# Substitutions in a minibinder against YqjI

The target was the bacterial transcriptional regulator YqjI.

Target sequence: MKRMCCGGLTDQGYWKSLINTGLTKLLVLKVLSKGPNHGYGILKELESITSGCCVPTFGTVYPILKELTRDGYAKVREDRQLKGAQKRRVYTLTPLGFEAYRTALEAWRSTIPYIYKAVESDDLVFIEDIRARLSG

Starting binder sequence: PSPEEIYEALKEAVKEFRKRAKNQRDEDTVDFIEDGTNYLADHLGDRDFMMQIMQEAYDFANQ

Modelled complex:
């Protein structure tokens, strides 16, 4: 399944994927705050923002877009391409959606210092010292 | 098959899937496949996304 990058708890990729999943809705709001976009365009922007590591899939992003539209944070319209056969659902952030983005950004920014405190590097030094003694 | 053939097959599949959709979850899934298929029209070289949309279409067809 595609909800998480797959590894055991000793795989750094697992932890990075879990962190990115928790950020996905914020990042979708961030992308839409830059202007209207369609679903795959949003996914490509997420790849850029995350530097390609454990990028949310379109299957993860699309339910978020439906939720945002259902609840009034985004509007969707069909945008016709000049070639005729290509209709795309283009999402635009509403004023309520900008407010949601501001609120989400504030919540994340206020939480980051506590996260940093919890993961301070002194624990890594201690754990590496233990690993060295056990292998020795 | 060529990327163009895959794209054309996906377009035809979306039409059939729309007829099969039985509830809102089905309709949302078909919308997802349709949006991805329409994106492929201008991005036939994006093999990873093409495979993703093909897999989603396969899964819907065999549910």
């Amino acid at each position: 399944m595609k909800r998480m990058c797959c590894g055991g708890l000793t795989d750094q990729g697992y932890w990075k994927s879990l962190i990115n999943t928790g950020l996905t809705k914020l990042l979708v709001l961030k992308v839409l705050s830059k202007g209207p976009n369609h679903g795959y365009g949003i996914l490509k922007e997420l790849e850029s923002i995350t530097s390609g590591c454990c990028v949310p899939t379109f299957g993860t992003v699309y339910p978020i877009l439906k939720e945002l539209t259902r609840d009034g944070y985004a509007k969707v319209r069909e945008d016709r391409q000049l070639k005729g056969a290509q209709k795309r659902r283009v999402y635009t952030l509403t004023p309520l959606g900008f407010e949601a983005y501001r609120t989400a950004l504030e919540a994340w920014r206020s939480t980051i210092p506590y996260i940093y405190k919890a993961v301070e590097s002194d624990d890594l030094v201690f754990i590496e010292d233990i690993r060295a003694r056990l292998s020795g | 098959p060529s990327p163009e053939e895959i794209y054309e097959a996906l377009k035809e599949a979306v039409k059939e899937f729309r007829k099969r959709a039985k509830n809102q979850r089905d309709e949302d899934t078909v919308d997802f496949i349709e949006d991805g298929t329409n994106y492929l029209a201008d991005h036939l070289g994006d093999r990873d996304f093409m495979m993703q949309i093909m897999q989603e279409a396969y899964d819907f067809a065999n549910q």

All structures and effects on binding described here were computed predictions, not laboratory measurements.

## Step 1: Phe32Asn

Phe32, in the binder's second helix, became asparagine. It had no assignable contacts because the starting design could not be placed reliably on the target. Predicted affinity rose with the substitution. The binder now took a defined position, with Asn32 against target Tyr62, perhaps because a smaller, polar side chain fitted more easily beside that helix. This variant became the template, the best design so far and the basis for further substitutions.

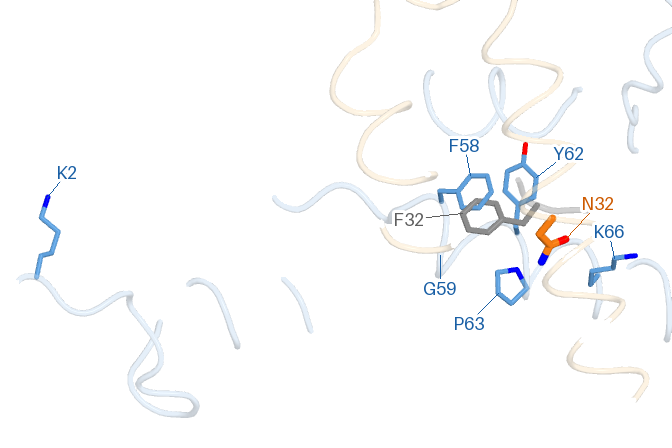
Phe32Asn near target Tyr62, Pro63 and Lys66, with the old side chain gray, the new one orange and target residues blue. Dashes in these pictures mark polar contacts in a single prediction; the text follows the consensus of the predictions, so the two can differ.

## Step 2: Tyr39Trp and Glu56Ala

Binder Tyr39, in the second helix, lay against target His38, Tyr40 and Arg88 and hydrogen-bonded to the Arg89 backbone. Binder Glu56, in the third helix, touched target Phe58 and Gly59. Modelled binding improved with the two substitutions, and both were kept. Trp39 retained the packing without the hydrogen bond, while Ala56 touched only Phe58. A broader ring or the removal of a charge beside Phe58 may have helped, but neither was tested alone.

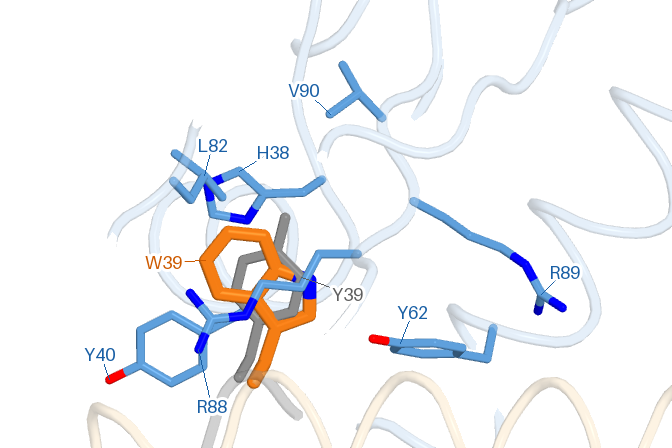
Tyr39Trp with target His38, Tyr40, Arg88 and Arg89.

## Step 3: Asp42Tyr

Tyrosine replaced Asp42, which formed a salt bridge from the binder's second helix to target Arg88. Binding was predicted to go down, so the template was unchanged. Tyr42 only grazed target Leu82 and Gln86, and the backbone of binder Asn38 lost its hydrogen bond to Arg88. The ring apparently offered little in exchange for the charge pair.

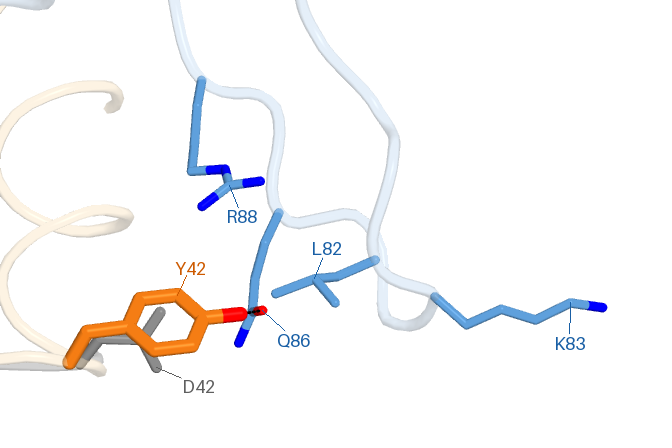
Asp42Tyr with target Leu82, Gln86 and Arg88.

## Step 4: Asn38Thr

Binder Asn38, in the second helix, rested on target Gln86, hydrogen-bonded to the Lys87 backbone and used its own backbone to bond to Arg88. The threonine variant was predicted to associate less readily than the template and was dropped. Thr38 made the same contacts, so they did not explain the loss. Threonine's branching near the backbone, often unfavorable in a helix, was one possible cause.

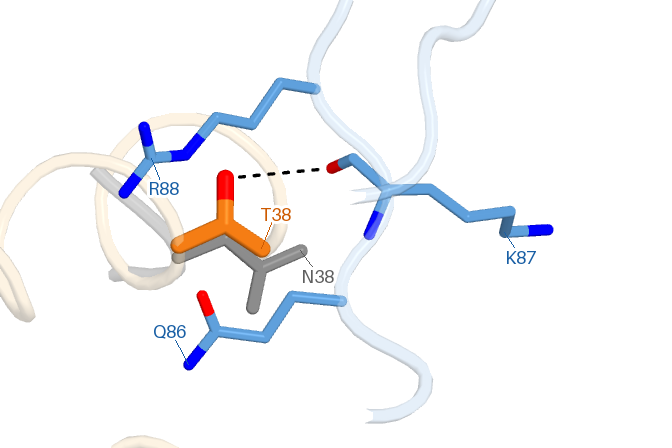
Asn38Thr with target Gln86, Lys87 and Arg88.

## Step 5: His43Ala

Alanine replaced His43, in the loop after the binder's second helix, where it packed against and hydrogen-bonded to target Tyr40. Computed affinity fell sharply, and histidine stayed. Ala43 still touched Tyr40, but without the bond, and the binder shifted. Its Trp39 and Phe49 gained packing on target Phe58, while its Asp35 and Asn38 lost hydrogen bonds to the target strand from Lys87 to Arg89. His43 probably helped align the wider interface.

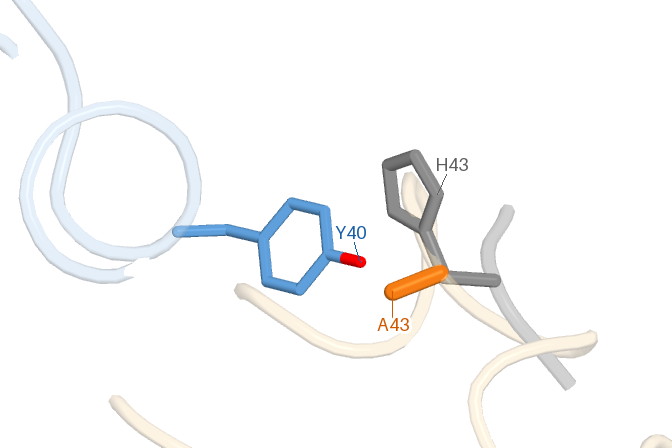
His43Ala beside target Tyr40.

## Step 6: Asn38Ser

Binder Asn38, still touching target Gln86 and bonded to Lys87 and Arg88, became serine. Predicted binding improved, and Ser38 entered the template. The contacts were again unchanged and gave no explanation. Taken with the threonine result, this suggested that a small, unbranched side chain sat most comfortably against this stretch of the target.

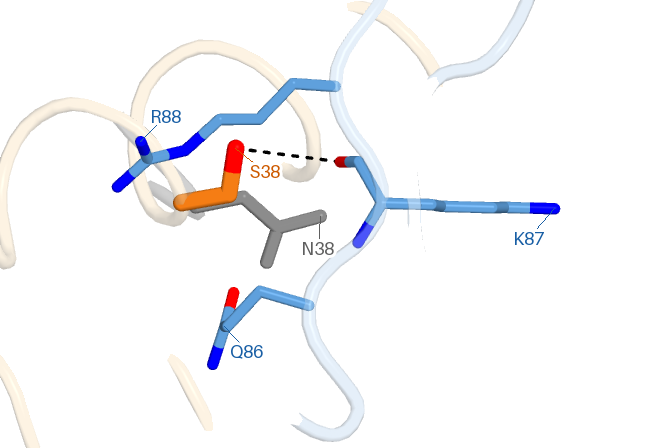
Asn38Ser with target Gln86, Lys87 and Arg88.

## Step 7: Asp42Tyr on the Ser38 template

Tyrosine again replaced binder Asp42, the salt-bridge partner of target Arg88, this time with Ser38 present. Binding was expected to go down, and aspartate was retained. Tyr42 lay against target Leu82 and Arg88 and hydrogen-bonded to the latter, but the bond from the binder's Ser38 backbone to Arg88 disappeared. Even a well-engaged tyrosine seemed a poor substitute for the negative charge.

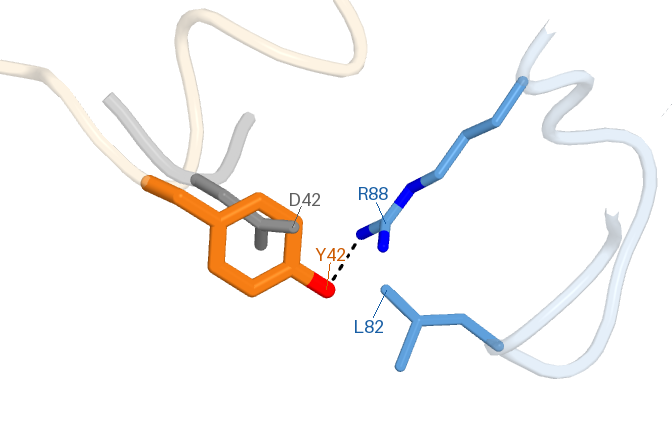
Asp42Tyr with target Leu82 and Arg88.

## Step 8: Asp35Glu

Binder Asp35, in the second helix, packed against target Tyr62 and Arg89, hydrogen-bonded to Tyr62 and the Arg89 backbone, and formed a salt bridge with Arg89. The glutamate variant was predicted to associate about as readily as the template and was not adopted. Glu35 kept the packing and salt bridge but not the hydrogen bonds. The binder shifted, losing salt bridges to target Lys66 while its Asn32 gained a hydrogen bond there and its Trp39 gained packing. These changes may have cancelled out.

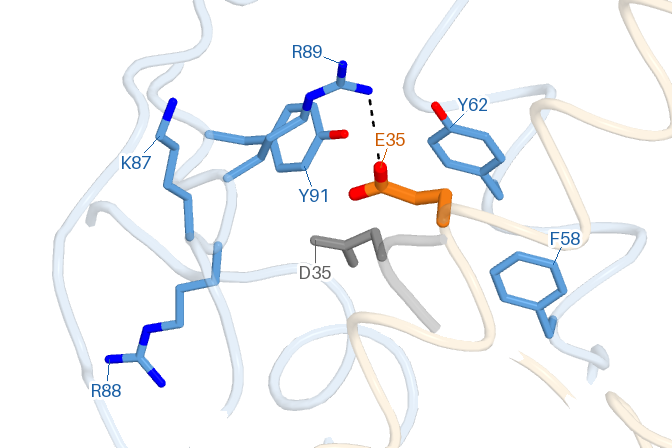
Asp35Glu with target Tyr62, Arg89 and Tyr91.

## Step 9: Gly36Ile

Isoleucine replaced Gly36, where the binder's second helix brushed target Phe58 and Tyr62. Predicted affinity fell steeply, and the substitution was discarded. The variant could not be placed with confidence, leaving no contacts to interpret. Glycine probably let the helix approach the aromatic rings more closely than a bulky, branched side chain allowed.

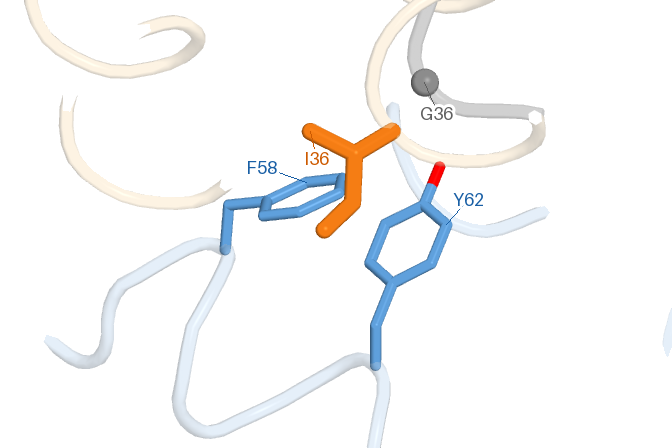
Gly36Ile, overlaid on the earlier design's pose, with target Phe58 and Tyr62.

## Step 10: Trp39Asn and Gln52Glu

Binder Trp39 lay against target His38, Tyr40 and Arg88. Binder Gln52, in the third helix, touched target Thr57 and Phe58 and hydrogen-bonded to the Phe58 backbone. Modelled binding roughly held with the two substitutions, and neither was kept. Glu52 preserved the glutamine's contacts. Asn39 touched Tyr40 and hydrogen-bonded to its backbone and to target Tyr62, while polar contacts elsewhere rearranged. The new bonds may have offset the lost ring, although the paired change left this uncertain.

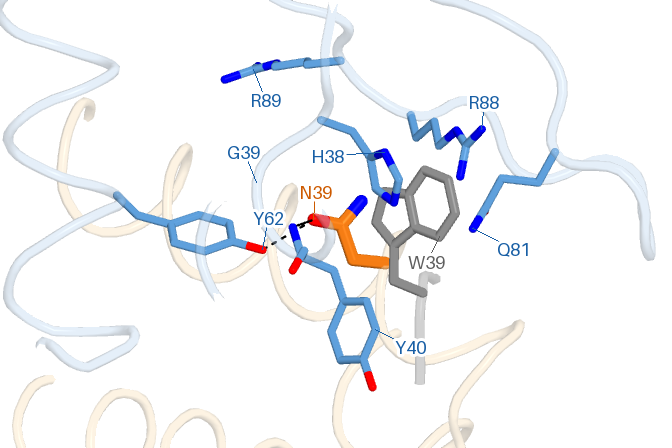
Trp39Asn with target His38, Tyr40, Tyr62 and Arg88.

## Step 11: Asp46Trp

Tryptophan replaced Asp46, a binder loop residue that packed against and hydrogen-bonded to target Tyr40 and formed a salt bridge with Lys44. Binding was predicted to go down severely, and the template stood. No reliable bound arrangement emerged. The lost polar contacts, the added bulk or both could have been responsible.

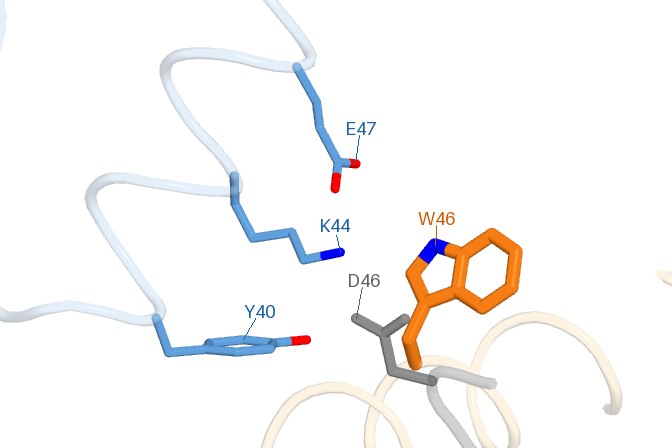
Asp46Trp, overlaid on the earlier design's pose, with target Tyr40, Lys44 and Glu47.

## Step 12: Ala41Gln

Binder Ala41, in the second helix, made only glancing contact with target Arg88. The glutamine variant was computed to associate about as readily as the template, so alanine remained. Gln41 merely skimmed target Gln81 and Arg88, while binder Ser38 traded its hydrogen bond to the Lys87 backbone for one to Arg88. The position appeared to have spare room but little to gain from filling it.

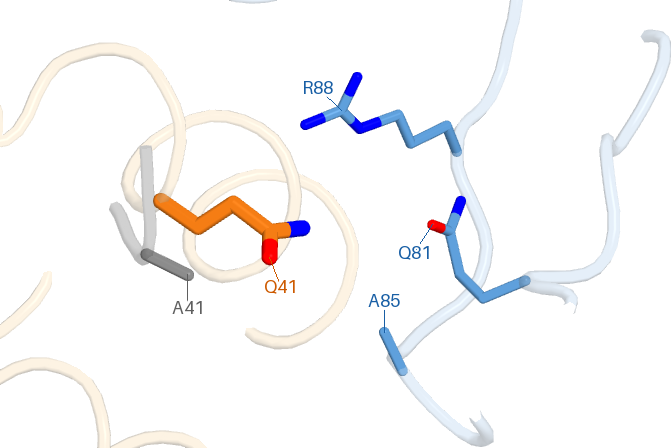
Ala41Gln with target Gln81, Ala85 and Arg88.

## Step 13: Ser38Glu

Glutamate replaced binder Ser38, which touched target Gln86 and bonded to Lys87 and Arg88. Predicted affinity fell far below the template's, and serine stayed. Glu38 kept the hydrogen bonds and leaned on Lys87 instead of Gln86, while binder Asp28 gained a salt bridge to target Arg70. These contacts did not account for so large a loss, though it fitted a preference for a small residue here, even with positive charges nearby.

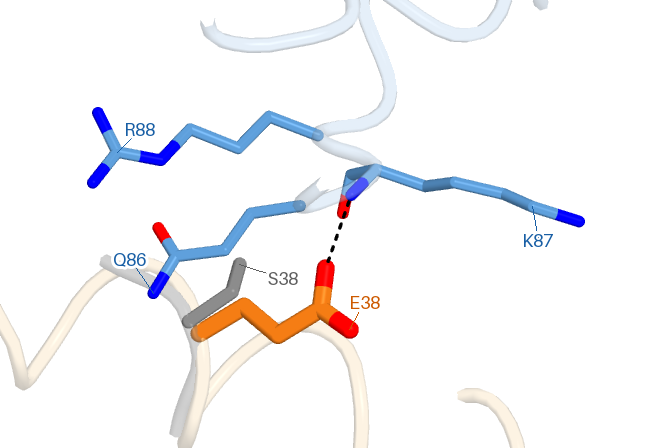
Ser38Glu with target Gln86, Lys87 and Arg88.

## Step 14: Trp39Gln

Binder Trp39, resting on target His38, Tyr40 and Arg88, became glutamine. Computed binding worsened, and the variant was set aside. Gln39 touched Tyr40 and Arg88 but lost His38 and lacked the hydrogen bonds asparagine had made. The binder also lost its Asp42 salt bridge and the backbone bonds from its Asp31 and Ser38 to the target strand. Glutamine seemed to give up the ring's surface without a polar replacement.

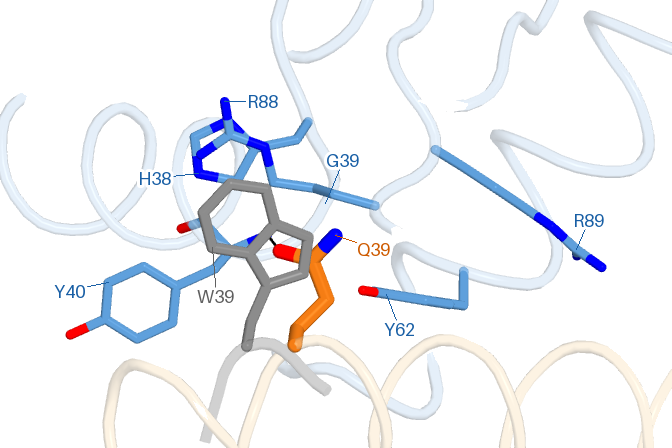
Trp39Gln with target His38, Tyr40, Tyr62 and Arg88.

## Step 15: Trp39Asp

Aspartate next replaced binder Trp39 at its site against target His38, Tyr40 and Arg88. Binding was predicted to go up, and Asp39 joined the template. It packed against Tyr40 and hydrogen-bonded to that residue's backbone and to target Tyr62. Tyr40 lay near the start of a target helix, where free backbone NH groups often welcome a carboxylate, which plausibly explained the gain. The binder also shifted: its Phe49 reached target Phe58, its Asp28 switched salt bridges from target Lys66 to Arg70, and its Asp35 lost the bond to Tyr62.

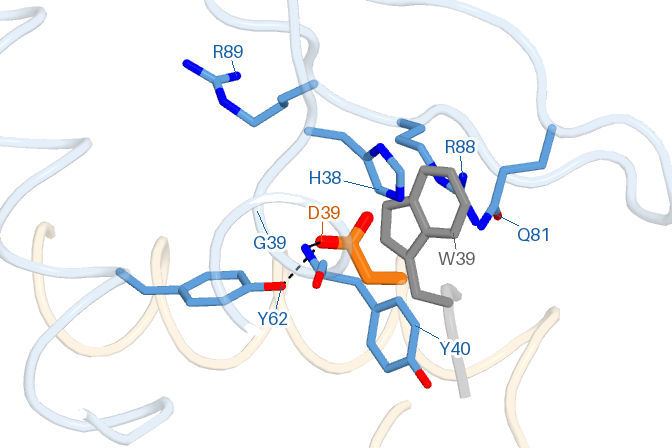
Trp39Asp with target Gly39, Tyr40, Tyr62 and Arg88.

## Step 16: Asp59Glu

Binder Asp59, in the third helix, formed a salt bridge with target Arg3. The glutamate variant was predicted to associate about as readily as the template and was not carried forward. Glu59 had no persistent target contact, suggesting that this bridge to a loop near the target's terminus contributed little.

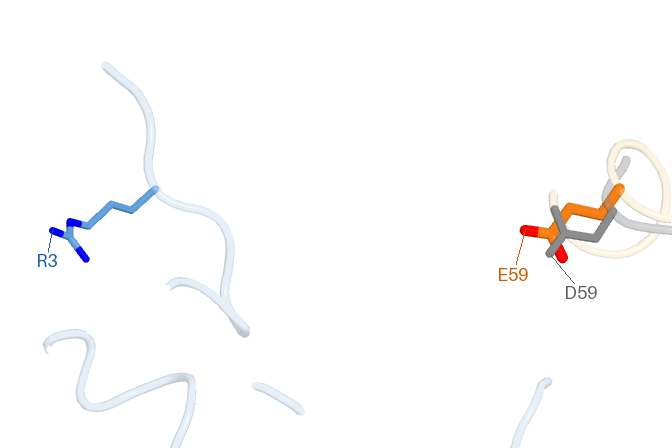
Asp59Glu with target Arg3.

## Step 17: Asp39Asn

Asparagine replaced binder Asp39, which touched target Tyr40 and bonded to its backbone and to Tyr62. Modelled affinity fell, so aspartate was kept. Asn39 made the same local contacts, while binder Asp35 lost its salt bridge to target Arg89 and gained a hydrogen bond to Tyr91. Since the two side chains were similar in shape, the charge itself probably mattered.

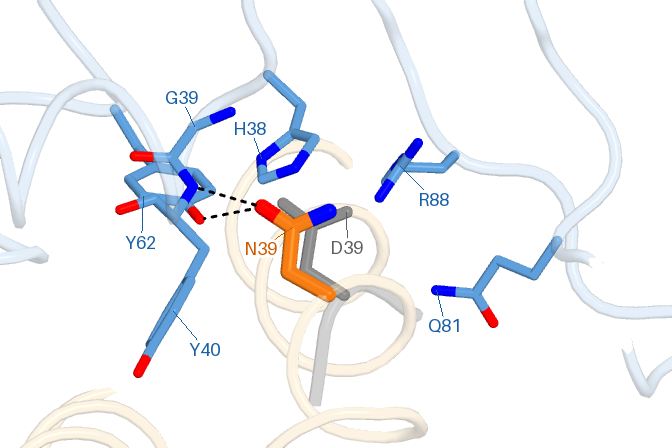
Asp39Asn with target Gly39, Tyr40 and Tyr62.

## Step 18: Gln24Asn

Binder Gln24, in the second helix and without lasting target contact, was shortened to asparagine. Predicted binding held about level, and the template was unchanged. Asn24 likewise found no regular partner, as might be expected of a conservative change outside the interface.

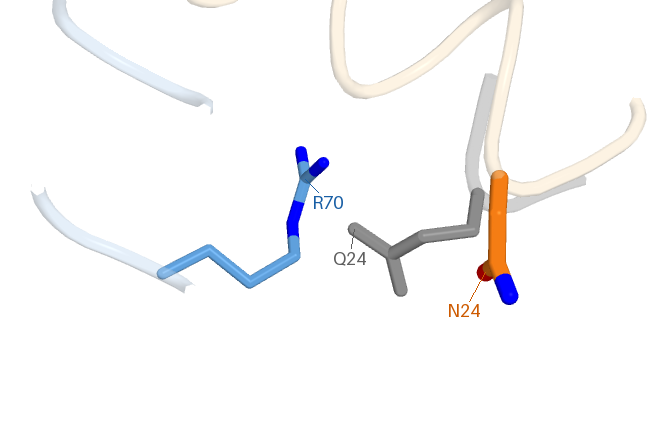
Gln24Asn with target Arg70.

## Step 19: Asp59Leu

Leucine replaced binder Asp59, the salt-bridge partner of target Arg3. Binding was expected to stay roughly flat, and the substitution was not kept. Leu59 made no stable target contact, while binder Asp42 gained packing on target Leu82. As with glutamate, the Arg3 bridge appeared dispensable.

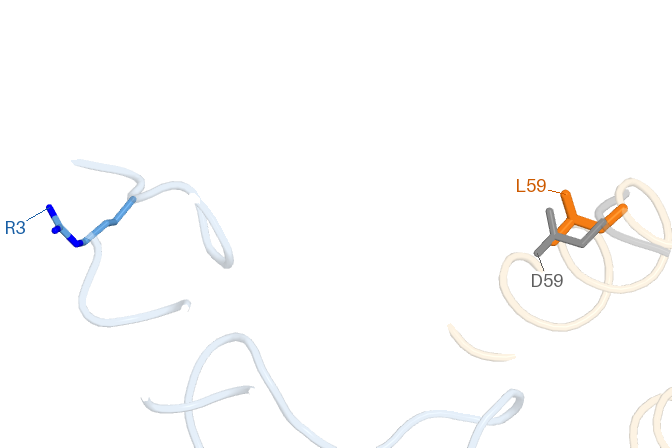
Asp59Leu with target Arg3.

## The design with Phe32Asn, Asn38Ser, Tyr39Asp and Glu56Ala

The best design was the template from step 15. It had a confidently modelled interface and was predicted to bind far better than the starting design.

Final binder sequence: PSPEEIYEALKEAVKEFRKRAKNQRDEDTVDNIEDGTSDLADHLGDRDFMMQIMQAAYDFANQ

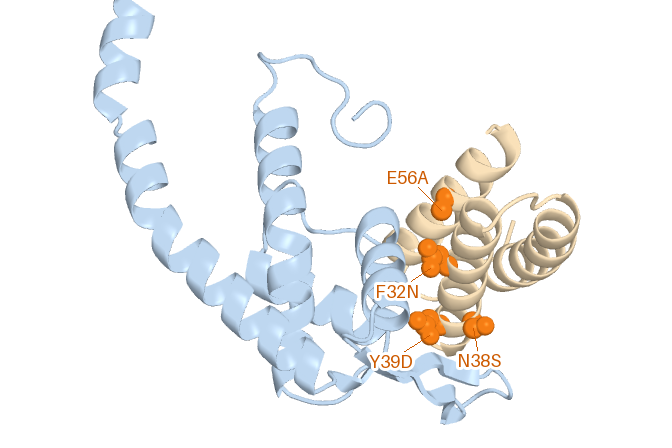
The final complex, with the target pale blue, the binder pale orange and the side chains that differ from the start as orange spheres.

## What the predictions favored against YqjI

The predictions favored an acidic second helix facing the target's basic residues. Binder Asp28, Asp31, Asp35 and Asp42 paired with target Arg70, Lys66, Arg89 and Arg88, respectively. Glutamate was tolerated at binder position 35, whereas tyrosine at 42 was disfavored on both templates tried. At position 39, aspartate did best, linking the target's Tyr40 backbone and Tyr62.

Along the same helix, the favored residues were compact: asparagine over phenylalanine at 32, glycine over isoleucine at 36, and serine over asparagine, threonine or glutamate at 38. In the following loop, binder His43 and Asp46 engaged target Tyr40, with Asp46 also pairing with Lys44. The third helix covered target Phe58 with Phe49, Gln52, Ile53 and Ala56, although none of these was varied alone. Binder positions 24, 41 and 59 were indifferent to the substitutions tried.

The largest predicted losses marked what to avoid: bulk at binder position 36, a long acidic side chain at 38, truncation of His43 and a large aromatic in place of Asp46.